# Antibody variants against the SMARCAL1 HARP domain

The target is the HARP domain of rat SWI/SNF-related matrix-associated actin-dependent regulator of chromatin subfamily A-like protein 1 (SMARCAL1). The site spans strands, a loop and part of a helix.

Target sequence: KASCLRGMCLRTGDRFRVKIGYNKELIEVFKSLPSRRYDSFTKTWDFSMSDYRALMKAVERLSTVSLQPLE

Starting antibody Fv: VH: QVQLVQSGAEVKKPGSSVKVSCKASGGTLYTYAVHWVRQAPGQGLEWMGEILREMDYDDYNQRFKGRVTITADESTSTAYMELSSLRSEDTAVYYCARTSYLPRDNLQLIWGQGTLVTVSS VL: DIVMTQTPLSLSVTPGQPASISCRSSQSLLGYDDEYLLHWYLQKPGQSPQLLIYEASNRFSGVPDRFSGSGSGTDFTLKISRVEAEDVGVYYCMQFVEIPYTFGQGTKLEIK

Predicted structure:
Amino acid sequence: KASCLRGMCLRTGDRFRVKIGYNKELIEVFKSLPSRRYDSFTKTWDFSMSDYRALMKAVERLSTVSLQPLE
Amino acid sequence: QVQLVQSGAEVKKPGSSVKVSCKASGGTLYTYAVHWVRQAPGQGLEWMGEILREMDYDDYNQRFKGRVTITADESTSTAYMELSSLRSEDTAVYYCARTSYLPRDNLQLIWGQGTLVTVSS
Amino acid sequence: DIVMTQTPLSLSVTPGQPASISCRSSQSLLGYDDEYLLHWYLQKPGQSPQLLIYEASNRFSGVPDRFSGSGSGTDFTLKISRVEAEDVGVYYCMQFVEIPYTFGQGTKLEIK
């Protein structure tokens, strides 16, 4: 995908942290998840690992976004 | 209590480079955004760039366009800002700052004491 | 770049009196999770900047309640309900929504 927005996840204990640029559809996915937190000072999101599968599944449906999965 | 301790004042000639360090004493920089901000004498504040080492992210004010490089060394809890091709206009106090709203939804913001860099012929 | 415009640039206040500083941005400062990414800093003489208000209206830890912030969109205000001698310095607003992050010109507060 030529104009695909790319980002990464990093596991931080029982949560995972996401750094990715702005995309309206992606932000709506993040906001729909019950464990979401947003750190506006680092511009990172984090979620409970219990939301990981749902987040990755929803992101796969977004043609303009590619999020590097956890190991 | 975490403190950011910056390297000492420097006097540099035009065309040279300066590398300012910023060490976190009693804590880490790794999981935080570290920013560099400068202030020319009698002037306002100017953001230079940021690094978030944990997420392999950095970005810069395009005004500096390739003259600034920000790095961090996790093992020493130290961030660096290198400014090359110095001009007299680069005479300023350079500050580092460490920030994150996470973990635990408690905003952390700490500034270094500032480093005066004087560029003169 | 987002231009940040402060008014006034200089303010002389009798102790105990209120003070108000305006900050306007050239575009909306609405962030990704519906917060306004506008911060207020105070730089006391000879010191590093210190955060007063973050995300437009939240008081940073340790900041006296005589400081308050308000506003939305492109118009923001910092108020000091009763100015004290320790409030002397230069006040900066800062947008934190997109790079390069930018500051207002500063407002110098003096006691008369």

Numbering is sequential along each chain. The target's strands present L10, R17, K19 and W45, its helix I27 and K31, and its loop S40, F41 and T42.

All structures and outcomes here are computed predictions, with no experimental confirmation. Each round changes the template, meaning the best design so far, and only an improvement replaces it.

## Round 1: heavy Y57W/heavy R104Y/light H39Y

Is predicted binding worse or better with these three changes? Far worse.

In CDR-H2, heavy W57 keeps the tyrosine's contact with target K19 and adds I20. In CDR-H3, heavy R104 only grazes target R37, whereas Y104 lies against it and hydrogen-bonds to R15. In CDR-L1, light Y39 still meets target F41 and adds a hydrogen bond to S40. However, heavy S100 loses its bond to target D39, and light F96 leaves target F41. The new rings may crowd their neighbours, but no single change can be blamed.

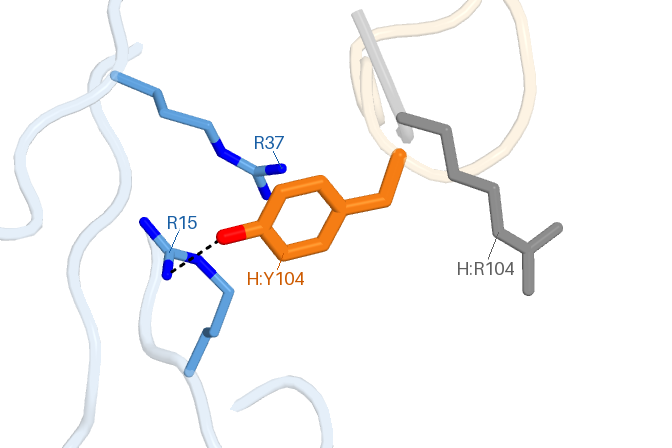
Heavy R104Y near target R15 and R37, with the old side chain gray, the new one orange and target residues blue. Here and below, any dashes link polar atoms that lie close in one sampled model; the description keeps to bonds found in a majority of the models.

## Round 2: heavy A33V

True or false: with heavy A33V, the antibody is no longer expected to bind as well as the template. True, predicted binding is weaker.

Both side chains touch target T42 from CDR-H1. With valine, heavy Y101 gains contacts, but heavy M55 loses target L10 and V18, and heavy S100 loses its bond to target D39. The branched side chain may be too bulky here.

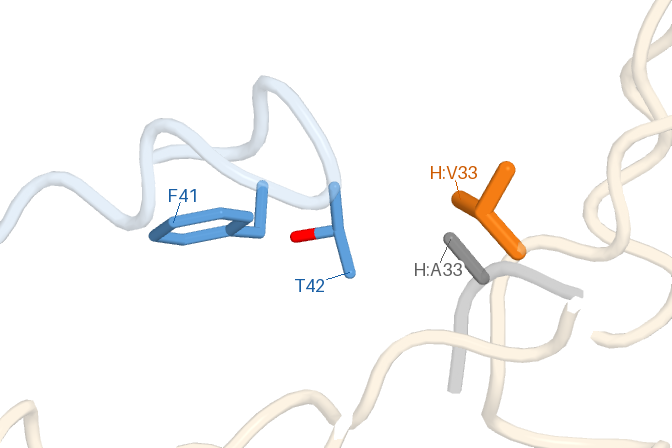
Heavy A33V beside target F41 and T42.

## Round 3: light F96D

How does light F96D stack up against the template on modelled binding? Roughly level, so the template stays.

This CDR-L3 residue keeps its backbone hydrogen bond to target K43. Aspartate gives up the ring's contact with target F41 and forms a salt bridge with K43, apparently an even trade.

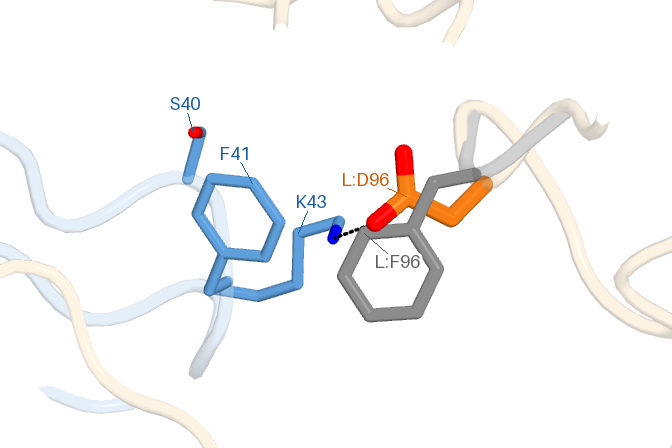
Light F96D with target S40, F41 and K43.

## Round 4: light Y32L

Is the effect of light Y32L on predicted affinity enhancing, neutral or detrimental? Strongly detrimental.

The CDR-L1 tyrosine rests against target Y22, I27 and Y38. With leucine, the antibody docks differently, and this residue meets target F41 and T42 instead. Hydrophobic character alone seems insufficient to hold the original patch.

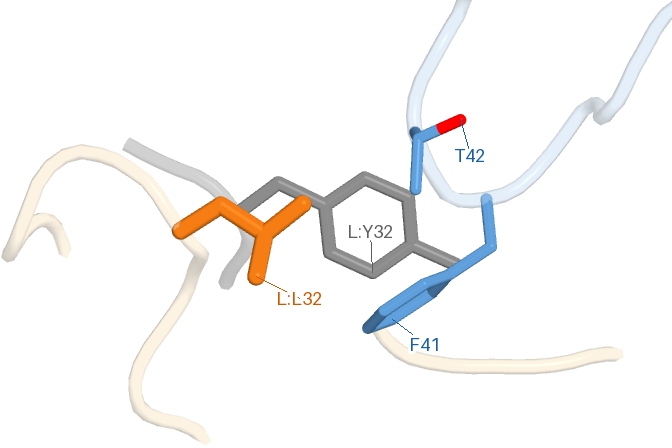
Light Y32L near target F41 and T42, with the old binder overlaid on the new pose.

## Round 5: light Y32P/D33E/F96M

The light Y32P/D33E/F96M variant and the template are predicted to bind about equally: true or false? False; the variant does better and becomes the template.

Light P32 keeps target I27 and Y38, exchanges Y22 for W45, and adds a backbone hydrogen bond to K31. Proline's rigid ring may help shape CDR-L1. Next door, light E33 retains the aspartate's salt bridge to target R36 and its contacts with Y38 and W45, and now also lies along R36. Light M96, like phenylalanine, touches target F41 and bonds to K43 through its backbone. This round alone cannot divide the credit.

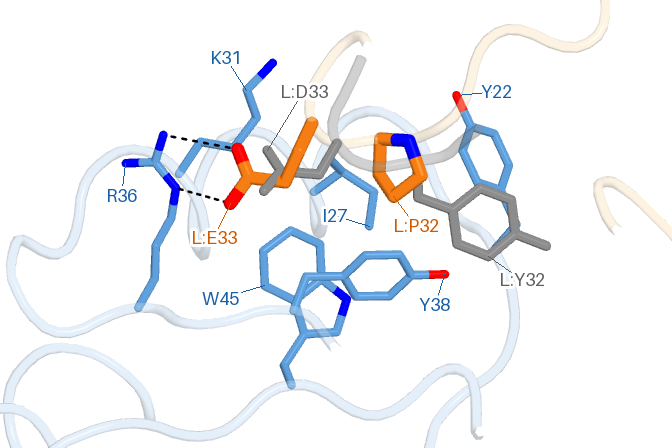
Light Y32P/D33E among target Y22, I27, K31, R36, Y38 and W45.

## Round 6: heavy A33N/heavy Y57D/light E33F

Does this combination favour modelled binding or disfavour it? It disfavours it heavily.

In the template, heavy A33 touches target T42, heavy Y57 leans on target K19, and light E33 pairs with target R36. Phenylalanine cannot form that salt bridge, which may contribute. The variant cannot be placed reliably on the target, however, so its contacts offer no explanation.

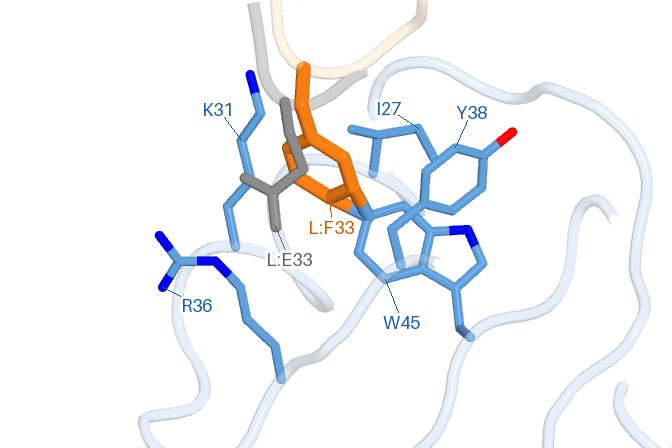
Light E33F with target I27, K31, R36, Y38 and W45.

## Round 7: light E33D

Is computed binding worse or better with light E33D? Much worse, so glutamate stays.

Aspartate still pairs with target R36 and touches Y38 and W45. Yet despite some gains elsewhere, light P32 loses its backbone bond to target K31, and heavy L102 leaves target R37 and D39. One methylene shorter, aspartate may reach its partner only by shifting the surrounding interface. This isolates a change from round 5: glutamate matters, at least alongside light P32 and M96.

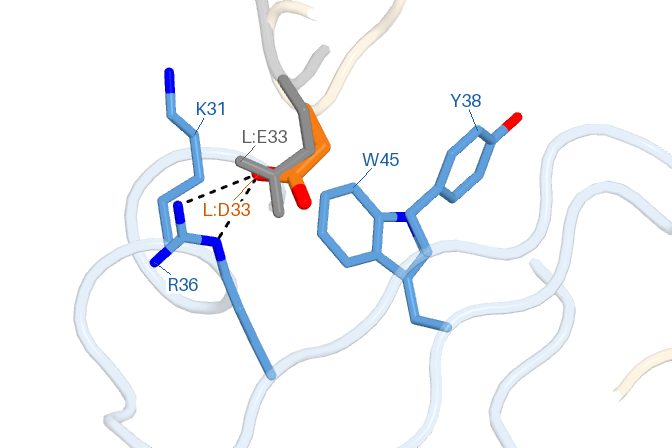
Light E33D beside target K31, R36, Y38 and W45.

## Round 8: heavy L107H

True or false: heavy L107H weakens predicted binding. False; it is about the same, and the template keeps leucine.

The CDR-H3 leucine touches target F41, while histidine finds no lasting partner. Nearby, heavy P103 replaces L102 against target D39. The leucine's contact appears dispensable, perhaps because other residues still surround target F41.

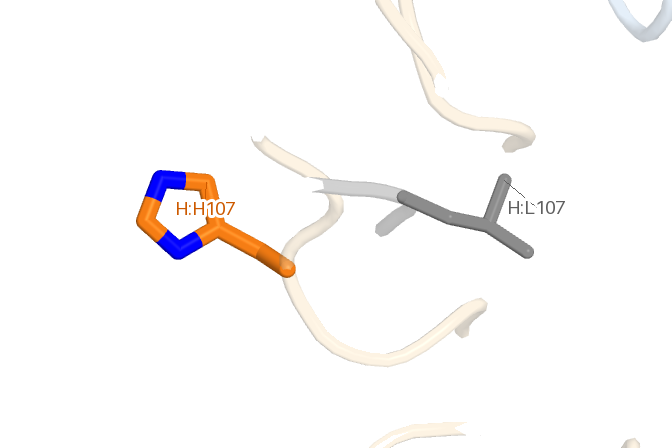
Heavy L107H, with the old binder overlaid on the new pose and no target residue close enough to draw.

## Round 9: heavy T31S

Where does heavy T31S stand against the template on expected binding? Ahead of it, so serine is carried forward.

Both residues hydrogen-bond to target R17 through the CDR-H1 backbone. Serine lacks threonine's methyl group, and the only contact difference is that heavy L102 leaves target R37. The contacts do not explain the gain.

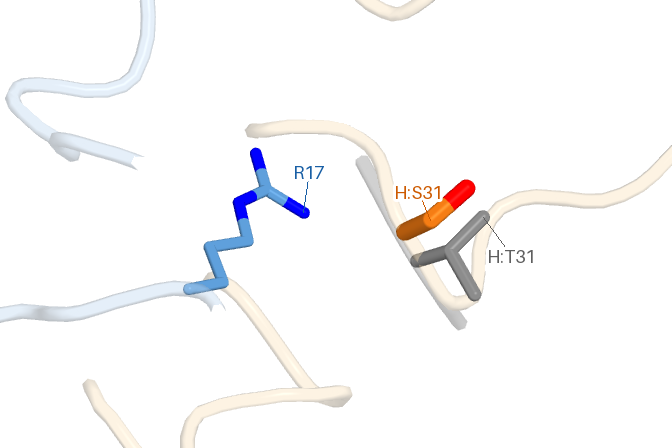
Heavy T31S next to target R17.

## Round 10: heavy T99V

How would you classify heavy T99V for computed affinity: enhancing, neutral or detrimental? Neutral, and threonine stays.

Valine has nearly the same shape, with a methyl replacing the hydroxyl, and both meet target F41 from CDR-H3. Shape therefore seems to count for more here than the hydroxyl does.

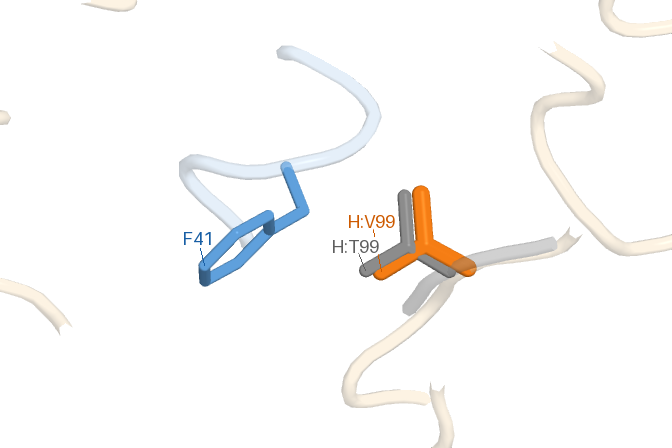
Heavy T99V beside target F41.

## Round 11: heavy Y101S

Heavy Y101S and the template bind about equally in the prediction: true or false? True, leaving the template unchanged.

The backbone hydrogen bond from this CDR-H3 position to target D39 survives. Serine loses the ring's contacts with target D39 and F41 but adds a side-chain bond to D39, while heavy R104 gains contacts with target Y38 and D39. These gains plausibly offset the missing ring.

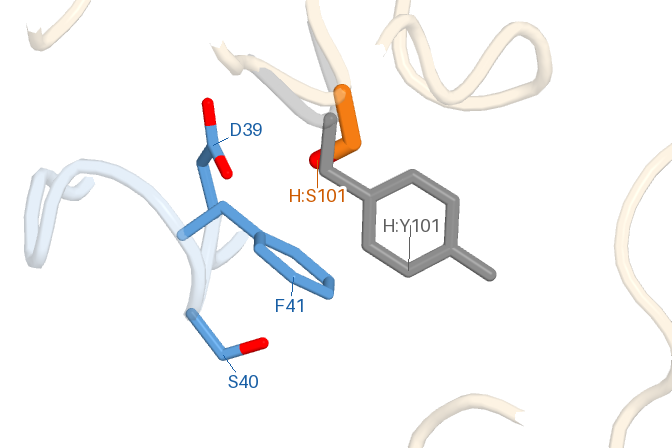
Heavy Y101S with target D39, S40 and F41.

## Round 12: heavy Y101I

Does heavy Y101I favour predicted binding or disfavour it? It disfavours it, so tyrosine remains.

Isoleucine also keeps the backbone bond to target D39, but supplies neither tyrosine's packing nor serine's extra bond. Although heavy L102 gains contacts, hydrogen bonds disappear between heavy S31 and target R17, and between heavy S100 and target D39. Branching close to the backbone may distort the loop.

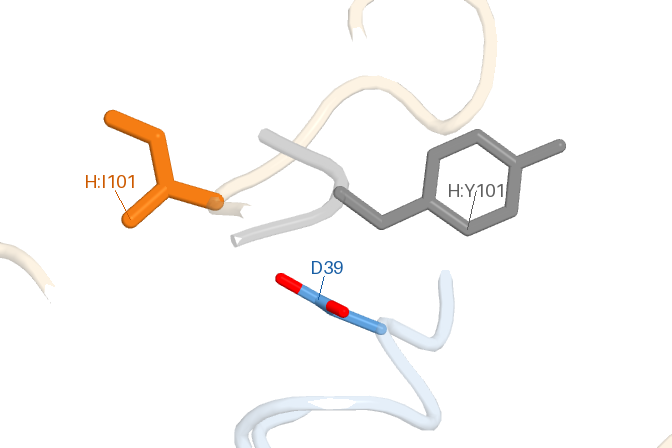
Heavy Y101I near target D39, with the old binder overlaid on the new pose.

## Round 13: heavy M55N/heavy T99N/light P32V

Is modelled binding worse or better with these changes together? Worse by a wide margin.

In the template, heavy M55 stretches from CDR-H2 across target M8, C9, L10, R17, V18 and K19. Heavy T99 meets target F41, and light P32 sits against target I27, Y38 and W45. Polar asparagines may suit such packing poorly, and valine lacks proline's backbone constraint. With no trustworthy docking arrangement for the variant, the cause remains uncertain.

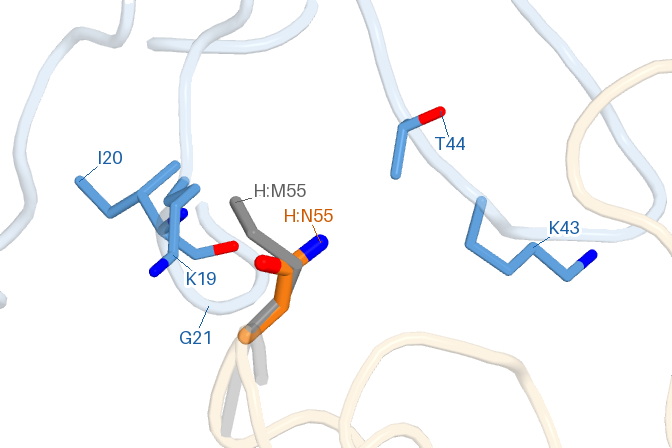
Heavy M55N near target K19, I20, G21, K43 and T44, with the old binder overlaid on the new pose.

## Round 14: heavy P103D

True or false: heavy P103D is predicted to bind less well than the template. False; it does slightly better and becomes the template.

Neither residue makes a consistent target contact from this CDR-H3 position, so contacts cannot account for the difference. Longer-range attraction to target R37 or altered loop flexibility are only possibilities.

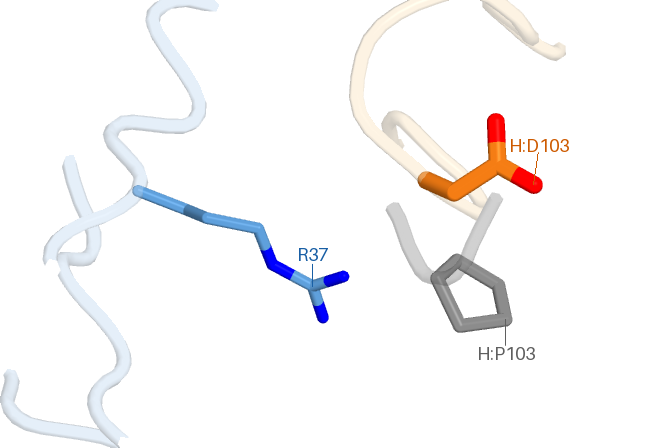
Heavy P103D with target R37.

## What this target wants from a binder

The best design carries heavy T31S/P103D and light Y32P/D33E/F96M. Its interface is confidently modelled, and its predicted binding is far better than the starting antibody's.

Final sequence: VH: QVQLVQSGAEVKKPGSSVKVSCKASGGTLYSYAVHWVRQAPGQGLEWMGEILREMDYDDYNQRFKGRVTITADESTSTAYMELSSLRSEDTAVYYCARTSYLDRDNLQLIWGQGTLVTVSS VL: DIVMTQTPLSLSVTPGQPASISCRSSQSLLGPEDEYLLHWYLQKPGQSPQLLIYEASNRFSGVPDRFSGSGSGTDFTLKISRVEAEDVGVYYCMQMVEIPYTFGQGTKLEIK

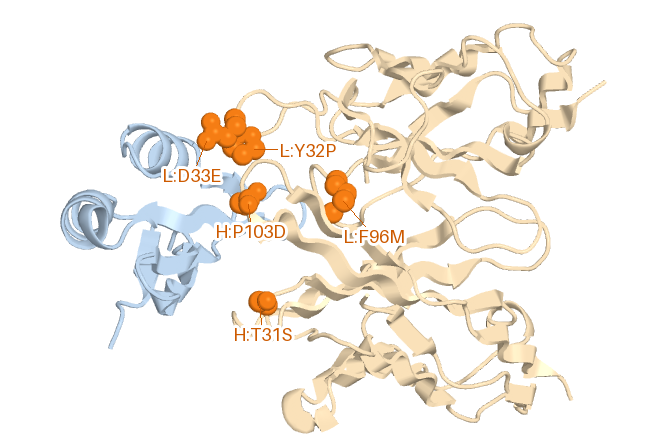
The final complex, with the target pale blue, the binder pale orange and side chains that differ from the start as orange spheres.

On the light chain, the predictions favour glutamate over aspartate at position 33, facing target R36, in combination with proline at 32 against target I27, Y38 and W45. Light 96 bonds to target K43 through its backbone and appears tolerant of different side chains.

On the heavy chain, they favour small residues in CDR-H1, serine at 31 and alanine at 33, with a slight preference for aspartate at 103 in CDR-H3. Target D39 takes hydrogen bonds from heavy S100 and from heavy 101, where tyrosine or serine serves. The favoured designs also keep heavy E54 paired with target R17, and heavy M55 and Y57 against the target's strands, though none is tested alone. Target F41 is surrounded by light H39, Y54 and M96 and heavy T99, Y101 and L107, several of which accept substitutes.

The predictions argue against leucine at light 32, valine at heavy 33 and isoleucine at heavy 101. They also disfavour the combinations tried that add several bulky rings or put polar side chains into several packing positions at once.